The target was a MerR family transcriptional regulator.

Target sequence: MQIGELSRACGLSCEALRFYERKGLIQARRGENGYRHYAPGTEQLVRYIRAAQQLGFTLAEIGHELPLLWQAPDASQAVRQVLARKLQDLDARIQAMKALREELSRQLGLACPLGSMY

Starting minibinder sequence: NHKEEFIKMLKAELFLLAIFGIIMIAAARAELGPGSEAGEEAAEELLEETIKDMRSYMEKMLKWNREENGEEDDEELEEEAEELLEDFEAFMRQ

Here is the predicted structure of the unmutated complex.
Amino acid sequence: MQIGELSRACGLSCEALRFYERKGLIQARRGENGYRHYAPGTEQLVRYIRAAQQLGFTLAEIGHELPLLWQAPDASQAVRQVLARKLQDLDARIQAMKALREELSRQLGLACPLGSMY
Amino acid sequence: NHKEEFIKMLKAELFLLAIFGIIMIAAARAELGPGSEAGEEAAEELLEETIKDMRSYMEKMLKWNREENGEEDDEELEEEAEELLEDFEAFMRQ
Repeated sequence: MQIGELSRACGLSCEALRFYERKGLIQARRGENGYRHYAPGTEQLVRYIRAAQQLGFTLAEIGHELPLLWQAPDASQAVRQVLARKLQDLDARIQAMKALREELSRQLGLACPLGSMY
Repeated sequence: NHKEEFIKMLKAELFLLAIFGIIMIAAARAELGPGSEAGEEAAEELLEETIKDMRSYMEKMLKWNREENGEEDDEELEEEAEELLEDFEAFMRQ
């Protein structure tokens, strides 16, 4: 399947698919004619990637963890490391949102009624 | 060689399918209520679907490798691919 066919099948631009390839999320091989070909089932993998993005996961987060696959003692440990890093990112986001909420509360004078008199 | 490169490619793609499958399963549980019967049913359905998709992908890649390289069935390669899939499946089912 060439990039134009994959683009139509997935509903993504060729630029978006080349970005996925640059991040190592999909892979192409050059055929004997020099054209780029994507393996059978690549459109299925793209659908999984898009679903994960809609749930708030970035491509950078996943692509950064691919090198761990080659260094891990087994595949399950590599998966655990990816999930552990995502958990850390989620915790950081939760803390940032809590901080934002507290600042807005202070600006509205909701934290302490007596404080607003001074 | 071709066999080592094929296994590396398959491992990388199964790894991505496993990660994104786990993310979707976790999201389904969270959306329907952690520990709820509805959430657990959705998670189980997604798990089975994901494992089926990973096996379908593995089988397509094995067929593609034979056709592209003109090789007969390579029992050792197919066994190694099956072991990879089983490792991911075992992790996902825990």

All structures and binding effects were predicted by computation, and none was measured experimentally.

The first variant changed binder Ala12 to Tyr and Ile23 to Val, in helix 1, where they lay against target Trp70 and Phe57, respectively. The pair left predicted binding about level with the starting design, which remained the template, the best design so far. Tyr12 reached further, hydrogen bonding to the target backbone at Gly24 and Leu25, and Val23 added target Leu55, without evident net benefit.

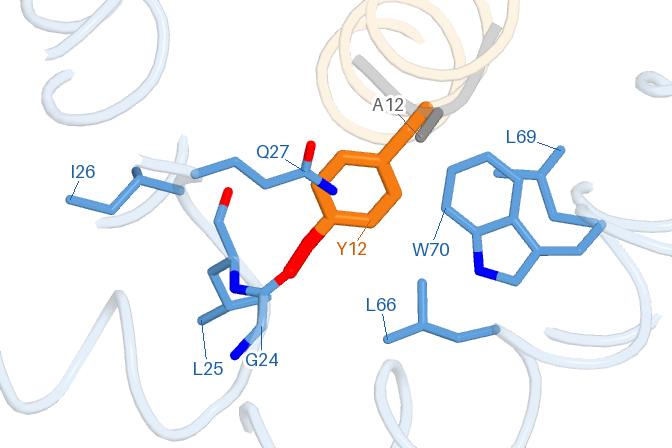
Binder Ala12 to Tyr near target Gly24, Leu25 and Trp70, with the old side chain gray, the new one orange and target residues blue. Each close-up shows one of several predicted models, with close polar atoms joined by dashes; the text goes by what most predictions agree on, which may be fewer bonds.

The next variant changed binder Gly21, which grazed target Tyr48, to Ile, and Phe88, which rested on target Ala75 and Val79, to Leu. Against the template, it was predicted to bind more weakly. No reliable complex emerged. Crowding by isoleucine where glycine had sat was one possible cause, but the substitutions were not separated.

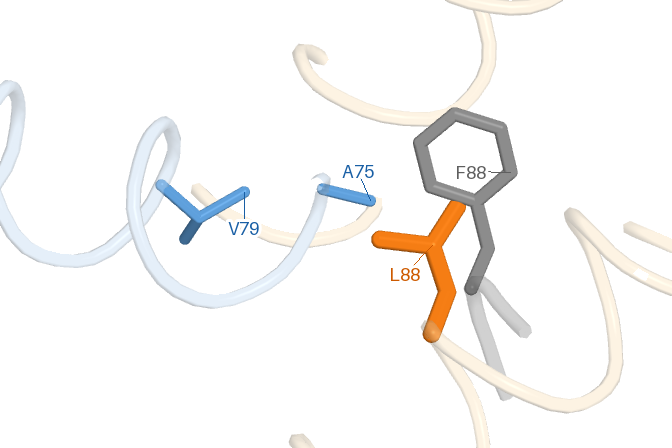
Binder Phe88 to Leu, with target Ala75 and Val79.

Binder Met9, which contacted target Gln27, was changed to Gly. After this substitution, the computed affinity was about the same. Glycine scarcely reached that glutamine, suggesting that the contact had contributed little.

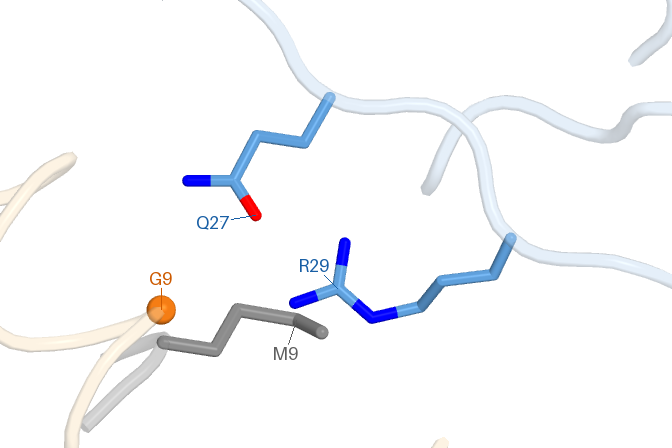
Binder Met9 to Gly, with target Gln27 and Arg29.

Binder Phe15 to Thr was combined with Gln94 to Met. The ring had lain among target Leu66, Leu69, Ala78, Val79 and Val82, while the terminal glutamine brushed target Arg80. With both swapped in, the design ended up a far weaker predicted binder. It could not be placed reliably on the target. Threonine, polar and poorly suited to helices, may have been unfavorable beside this hydrophobic patch, although Met94 could also have contributed.

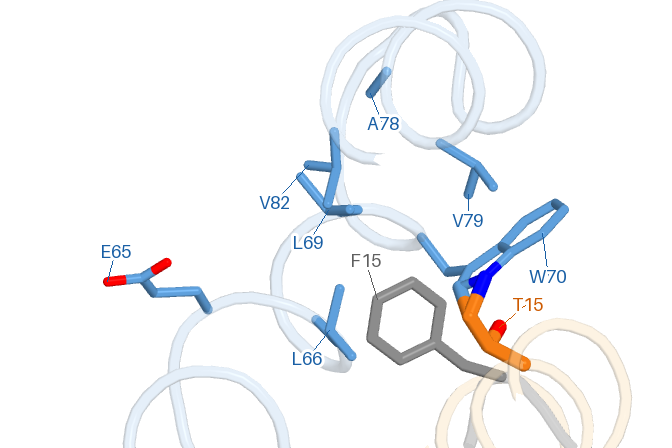
Binder Phe15 to Thr, with target Leu66, Leu69, Val79 and Val82.

Binder Lys11, which leaned on target Leu69, was changed to Trp. This tended to leave modelled binding alone. The indole kept that contact and added target Trp70 and Ala78, so covering more hydrophobic surface was apparently insufficient here.

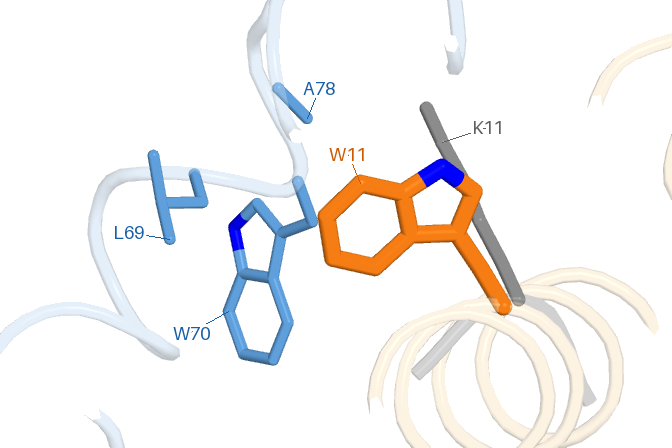
Binder Lys11 to Trp, with target Leu69, Trp70 and Ala78.

Another variant changed binder Glu13, only loosely touching target Leu25, Ile26, Gln27 and Leu45, to Lys, and Ile23, beside target Phe57, to Ala. With these substitutions, the binder was expected to bind about equally well. Lys13 settled against target Leu45 and Ala23 still reached target Phe57, suggesting tolerance of both the reversed charge and the smaller side chain.

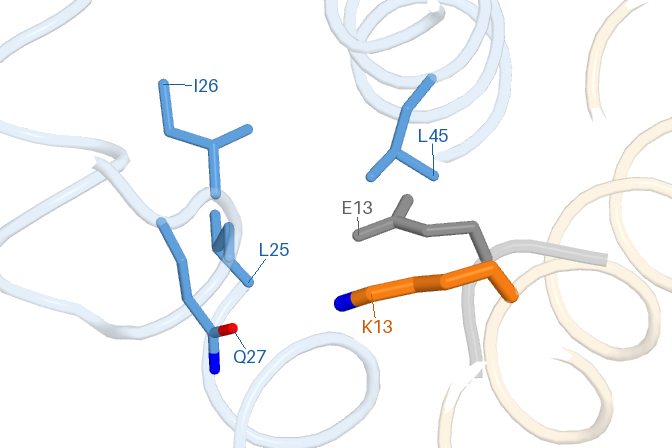
Binder Glu13 to Lys, with target Leu25, Ile26, Gln27 and Leu45.

Binder Phe20, nestled among target Tyr48, Ile49, Ala52 and Ile62, was changed to Tyr. This made the predicted association neither appreciably stronger nor weaker. Tyrosine kept the same partners, so the site seemed to accommodate a hydroxyl without rewarding it.

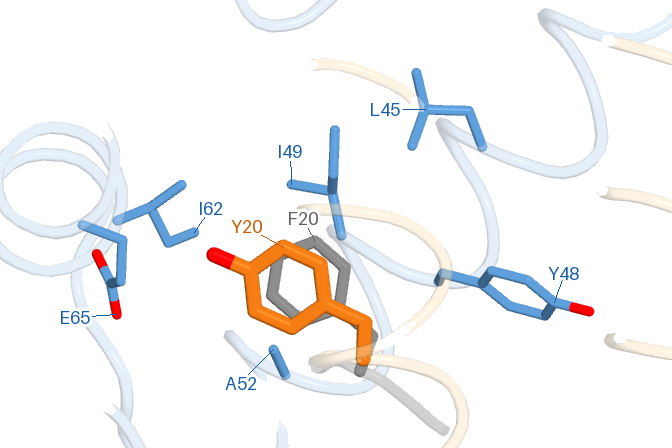
Binder Phe20 to Tyr, with target Tyr48, Ile49, Ala52 and Ile62.

Binder Glu13, at the fringe of target Leu45 and residues 25 to 27, was then changed to Gln. Variant and template were predicted to bind alike. Like lysine, glutamine met target Leu45, and charge at this position appeared to matter little.

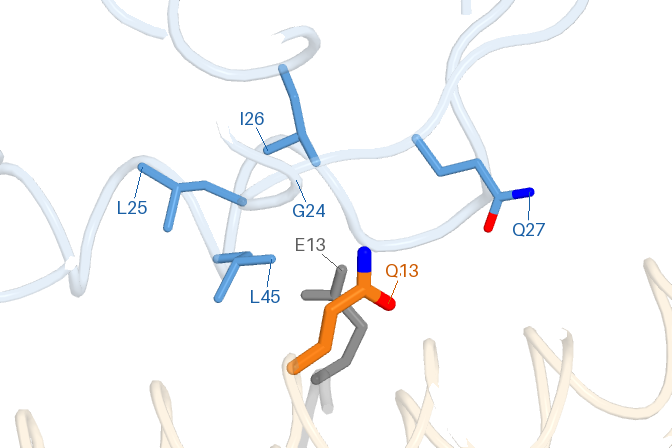
Binder Glu13 to Gln, with target Leu25, Gln27 and Leu45.

Binder Phe15 to Ala was paired with Glu49 to Gln. The ring had spanned the target patch around Leu66, Leu69 and Val79, and the glutamate, in helix 2, skimmed target Tyr48. After these substitutions, predicted affinity was higher, and the variant became the template. Ala15 retained only target Leu69, and Gln49 stayed peripheral. Binder Leu16 exchanged target Leu25 for Leu69, and binder Met24 gained target Leu55. A small, nonpolar, helix-favoring residue may have let helix 1 settle better, though neither substitution could be credited alone.

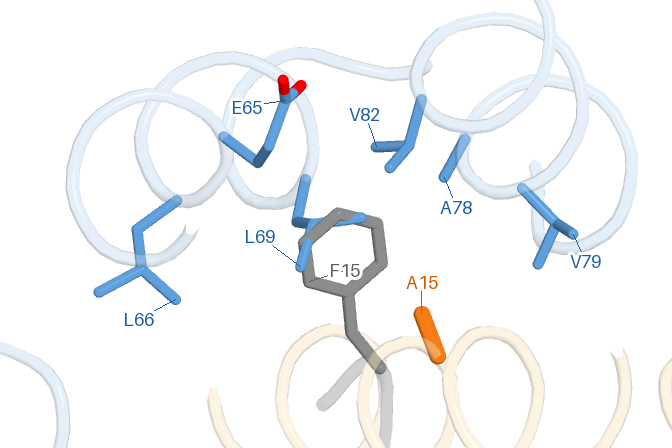
Binder Phe15 to Ala, with target Leu66, Leu69, Val79 and Val82.

Binder Met61, in helix 2 against target loop residue Ala39, was changed to Tyr. With tyrosine swapped in, the design was predicted to bind much like the template. The ring met the same alanine and apparently offered nothing that methionine lacked.

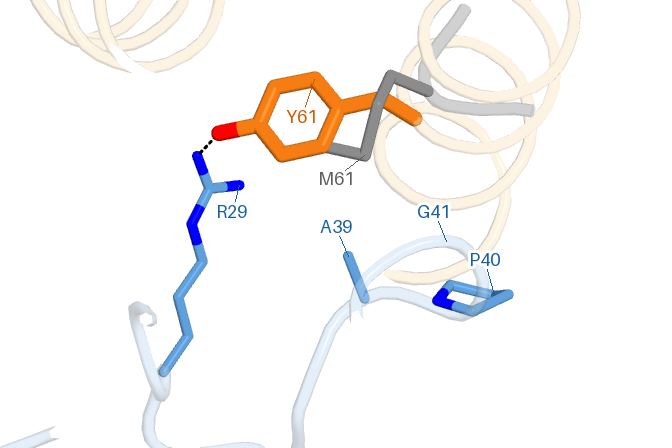
Binder Met61 to Tyr, with target Arg29, Ala39, Pro40 and Gly41.

Binder Lys8, lying on target Trp70, was changed to Glu, and Ile23, now contacting target Leu55, Phe57 and Leu83, to Leu. This combination greatly worsened modelled binding. Glu8 had no stable partner, Leu23 and binder Met24 both lost target Leu55, and binder Lys11 lost a hydrogen bond to the backbone of target Ala72. Lysine probably suited the electron-rich indole better than glutamate did, but the altered branching at position 23 may also have mattered.

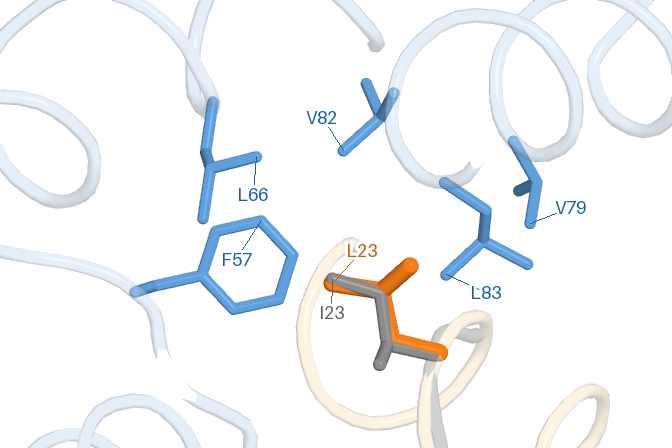
Binder Ile23 to Leu near target Phe57 and Leu83, with the old binder laid onto the new pose.

Binder Phe20, still among target Tyr48, Ile49, Ala52 and Ile62, was changed to Leu. With this substitution, the binder was expected to hold the target about equally well. Leucine fell short of target Ile62, but binder Leu16 took up that contact in place of target Leu69, perhaps compensating.

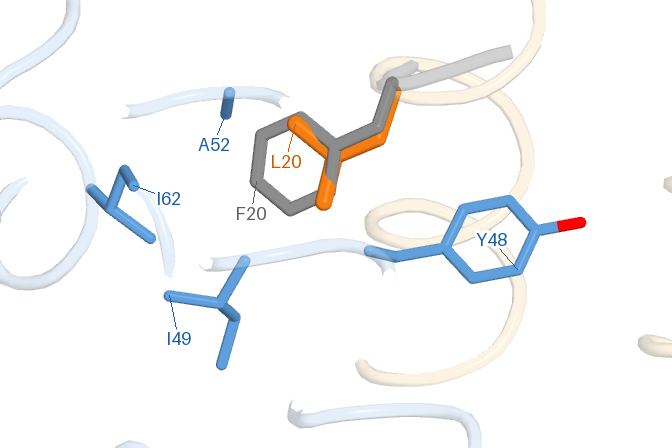
Binder Phe20 to Leu, with target Tyr48, Ile49, Ala52 and Ile62.

Binder Met9 to Gly was next combined with Asp53 to Pro. The methionine now only grazed target Trp70, whereas the aspartate hydrogen bonded to target Gln44 and Tyr48. The pair rendered predicted binding far weaker, and no dependable bound arrangement was found. Because Gly9 had been tolerated in the earlier template, proline was the likelier cause, since it could not form those bonds and would tend to disrupt helix 2.

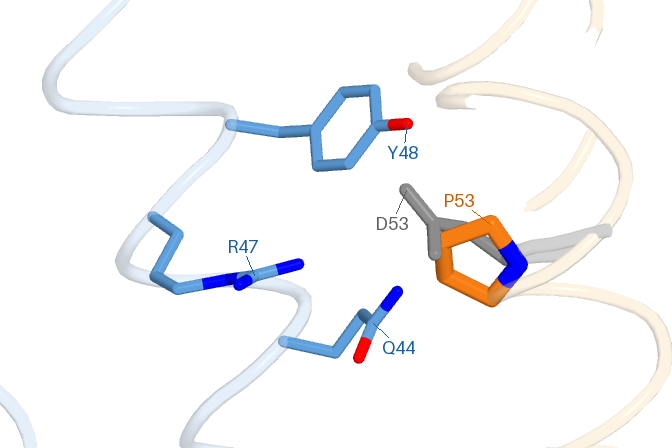
Binder Asp53 to Pro near target Gln44, Arg47 and Tyr48, with the variant laid onto the earlier design's pose.

Binder Met9, marginally touching target Trp70, was changed to Phe, and Glu13, now against target Leu45, to Val. Relative to the template, computed binding was about the same. Phe9 engaged target Gln27 and Trp70, and Val13 kept target Leu45, again suggesting that both positions were permissive.

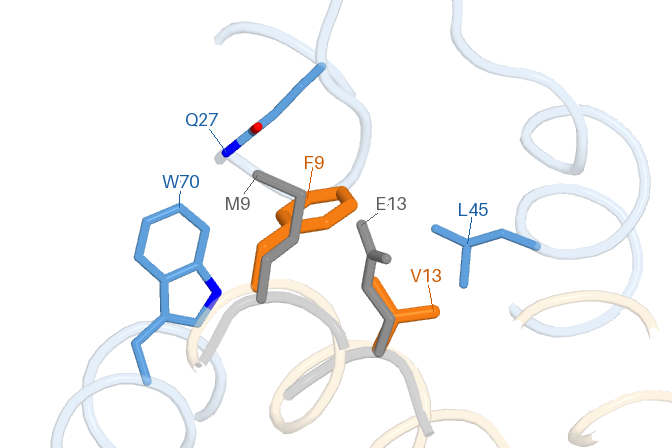
Binder Met9 to Phe and Glu13 to Val, with target Gln27, Leu45 and Trp70.

Binder Ile23 to Ala was paired with Leu84 to Ile. The former had contacted target Leu55, Phe57 and Leu83, while the latter, in helix 3, hardly reached target Ala75. Afterward, predicted affinity was higher, and both substitutions entered the template. Ala23 made only glancing contacts and Ile84 no lasting ones, but binder Ile19 and Phe20 gained target Phe57. Alanine may have made room for these neighbors. However, it had brought no gain alongside Lys13, so any benefit might have depended on the newer template or come from Ile84.

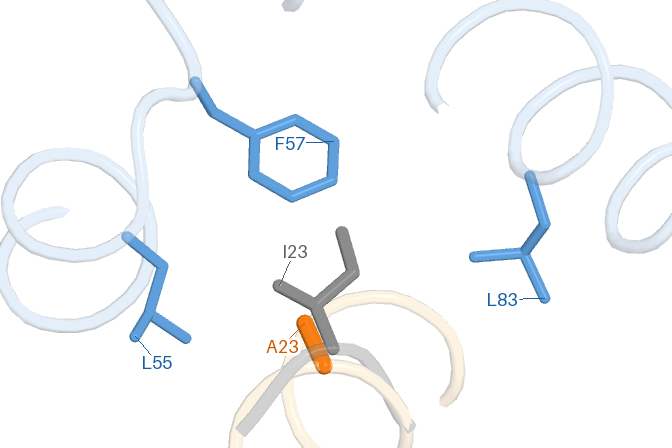
Binder Ile23 to Ala, with target Leu55, Phe57 and Leu83.

Binder Met61 was changed to Asp and Trp64 to Gln. Both had rested on target Ala39, and the tryptophan also covered target Arg29 and Pro40. With these swapped in, the design became a much weaker binder in the prediction. Both new residues merely skimmed those partners, and some helix 1 contacts disappeared too. This surface probably needed bulky, largely nonpolar cover, though the share of each substitution was unresolved.

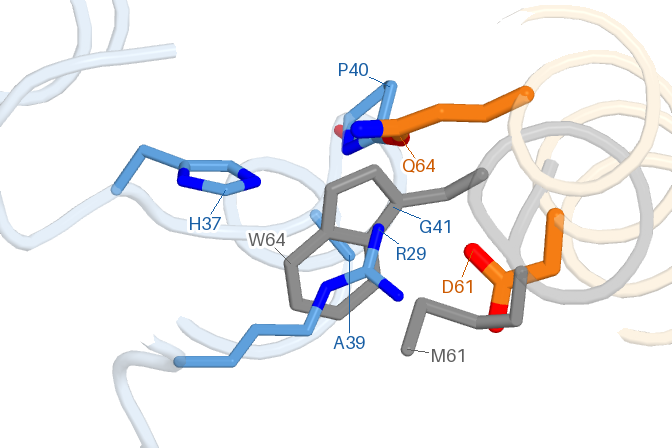
Binder Trp64 to Gln and Met61 to Asp, with target Arg29, Ala39 and Pro40.

Binder Leu17, set against target Leu45 and Tyr48, was changed to Phe. This improved modelled binding and was carried forward. The ring kept both partners and added target Gln44, while binder Thr50 gained target Tyr48. The broader aromatic face likely filled the space along this target helix more completely.

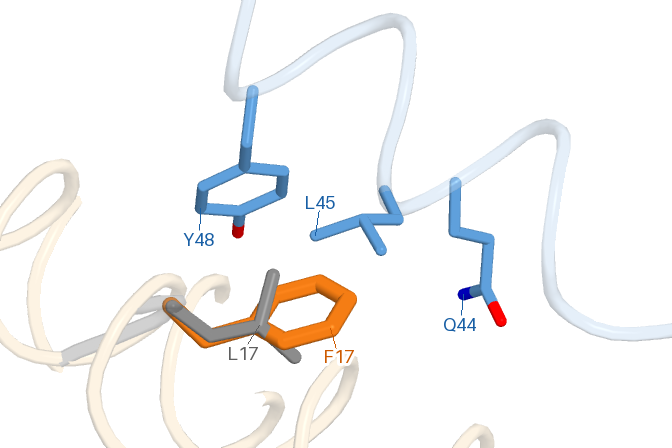
Binder Leu17 to Phe, with target Gln44, Leu45 and Tyr48.

Binder Phe88, against target Ala75 and Val79, was changed to Leu, this time alone. With this substitution, the binder was expected to bind better, and it became the template. Leu88 touched target Ala75 and Ser76, and binder Lys11 gained a hydrogen bond to the backbone of target Trp70. The smaller side chain may have seated helix 3 better, despite binder Asp87 approaching the similarly charged target Asp74. The result also pointed to Gly21 to Ile as the earlier liability, although the templates differed.

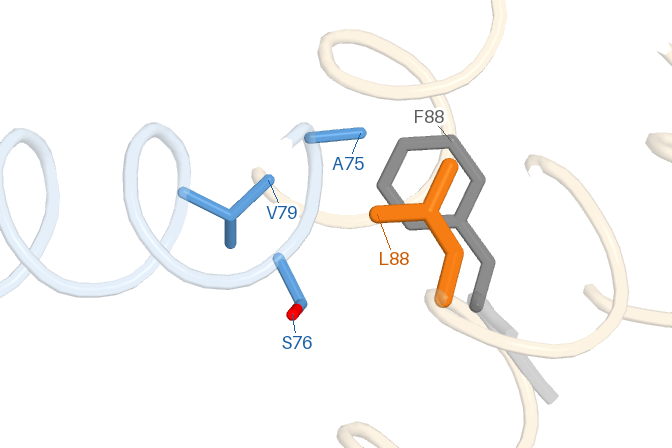
Binder Phe88 to Leu, with target Ala75, Ser76 and Val79.

This last variant was the best overall, with a confidently modelled interface and far better predicted binding than the start. It carried Phe15 to Ala, Leu17 to Phe, Ile23 to Ala, Glu49 to Gln, Leu84 to Ile and Phe88 to Leu.

Final sequence: NHKEEFIKMLKAELALFAIFGIAMIAAARAELGPGSEAGEEAAEELLEQTIKDMRSYMEKMLKWNREENGEEDDEELEEEAEEILEDLEAFMRQ

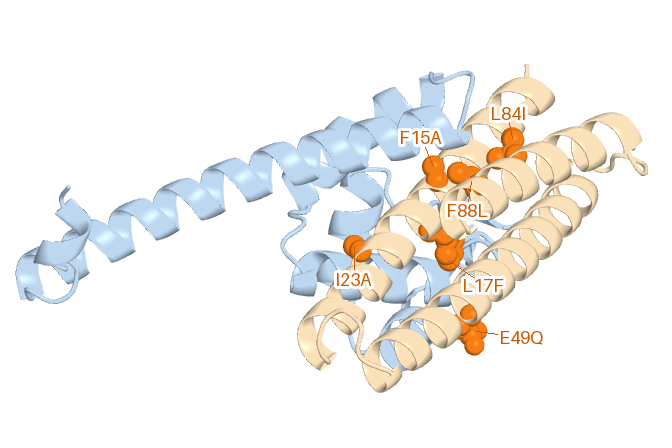
The final complex, with the target pale blue, the binder pale orange and side chains differing from the start as orange spheres.

Overall, the predictions favored a hydrophobic face on binder helix 1 with selectively placed bulk. Phenylalanine suited position 17, against target Gln44, Leu45 and Tyr48, while binder Leu16, Ile19 and an aromatic or leucine at 20 covered the adjoining nonpolar surface. Alanine was favored at binder positions 15 and 23, each as part of a paired substitution, and leucine at 88. The favored designs also kept binder Lys8 on target Trp70, binder Asp53 bonded to target Gln44 and Tyr48, and large side chains at binder positions 61 and 64 over the target's Ala39 loop. Binder positions 9 and 13 accepted varied chemistry, and extra contacts alone did not ensure a predicted gain. On the evidence of paired substitutions, the predictions disfavored binders with Pro53, Thr15, Ile21, Glu8 together with Leu23, or smaller polar residues at both 61 and 64.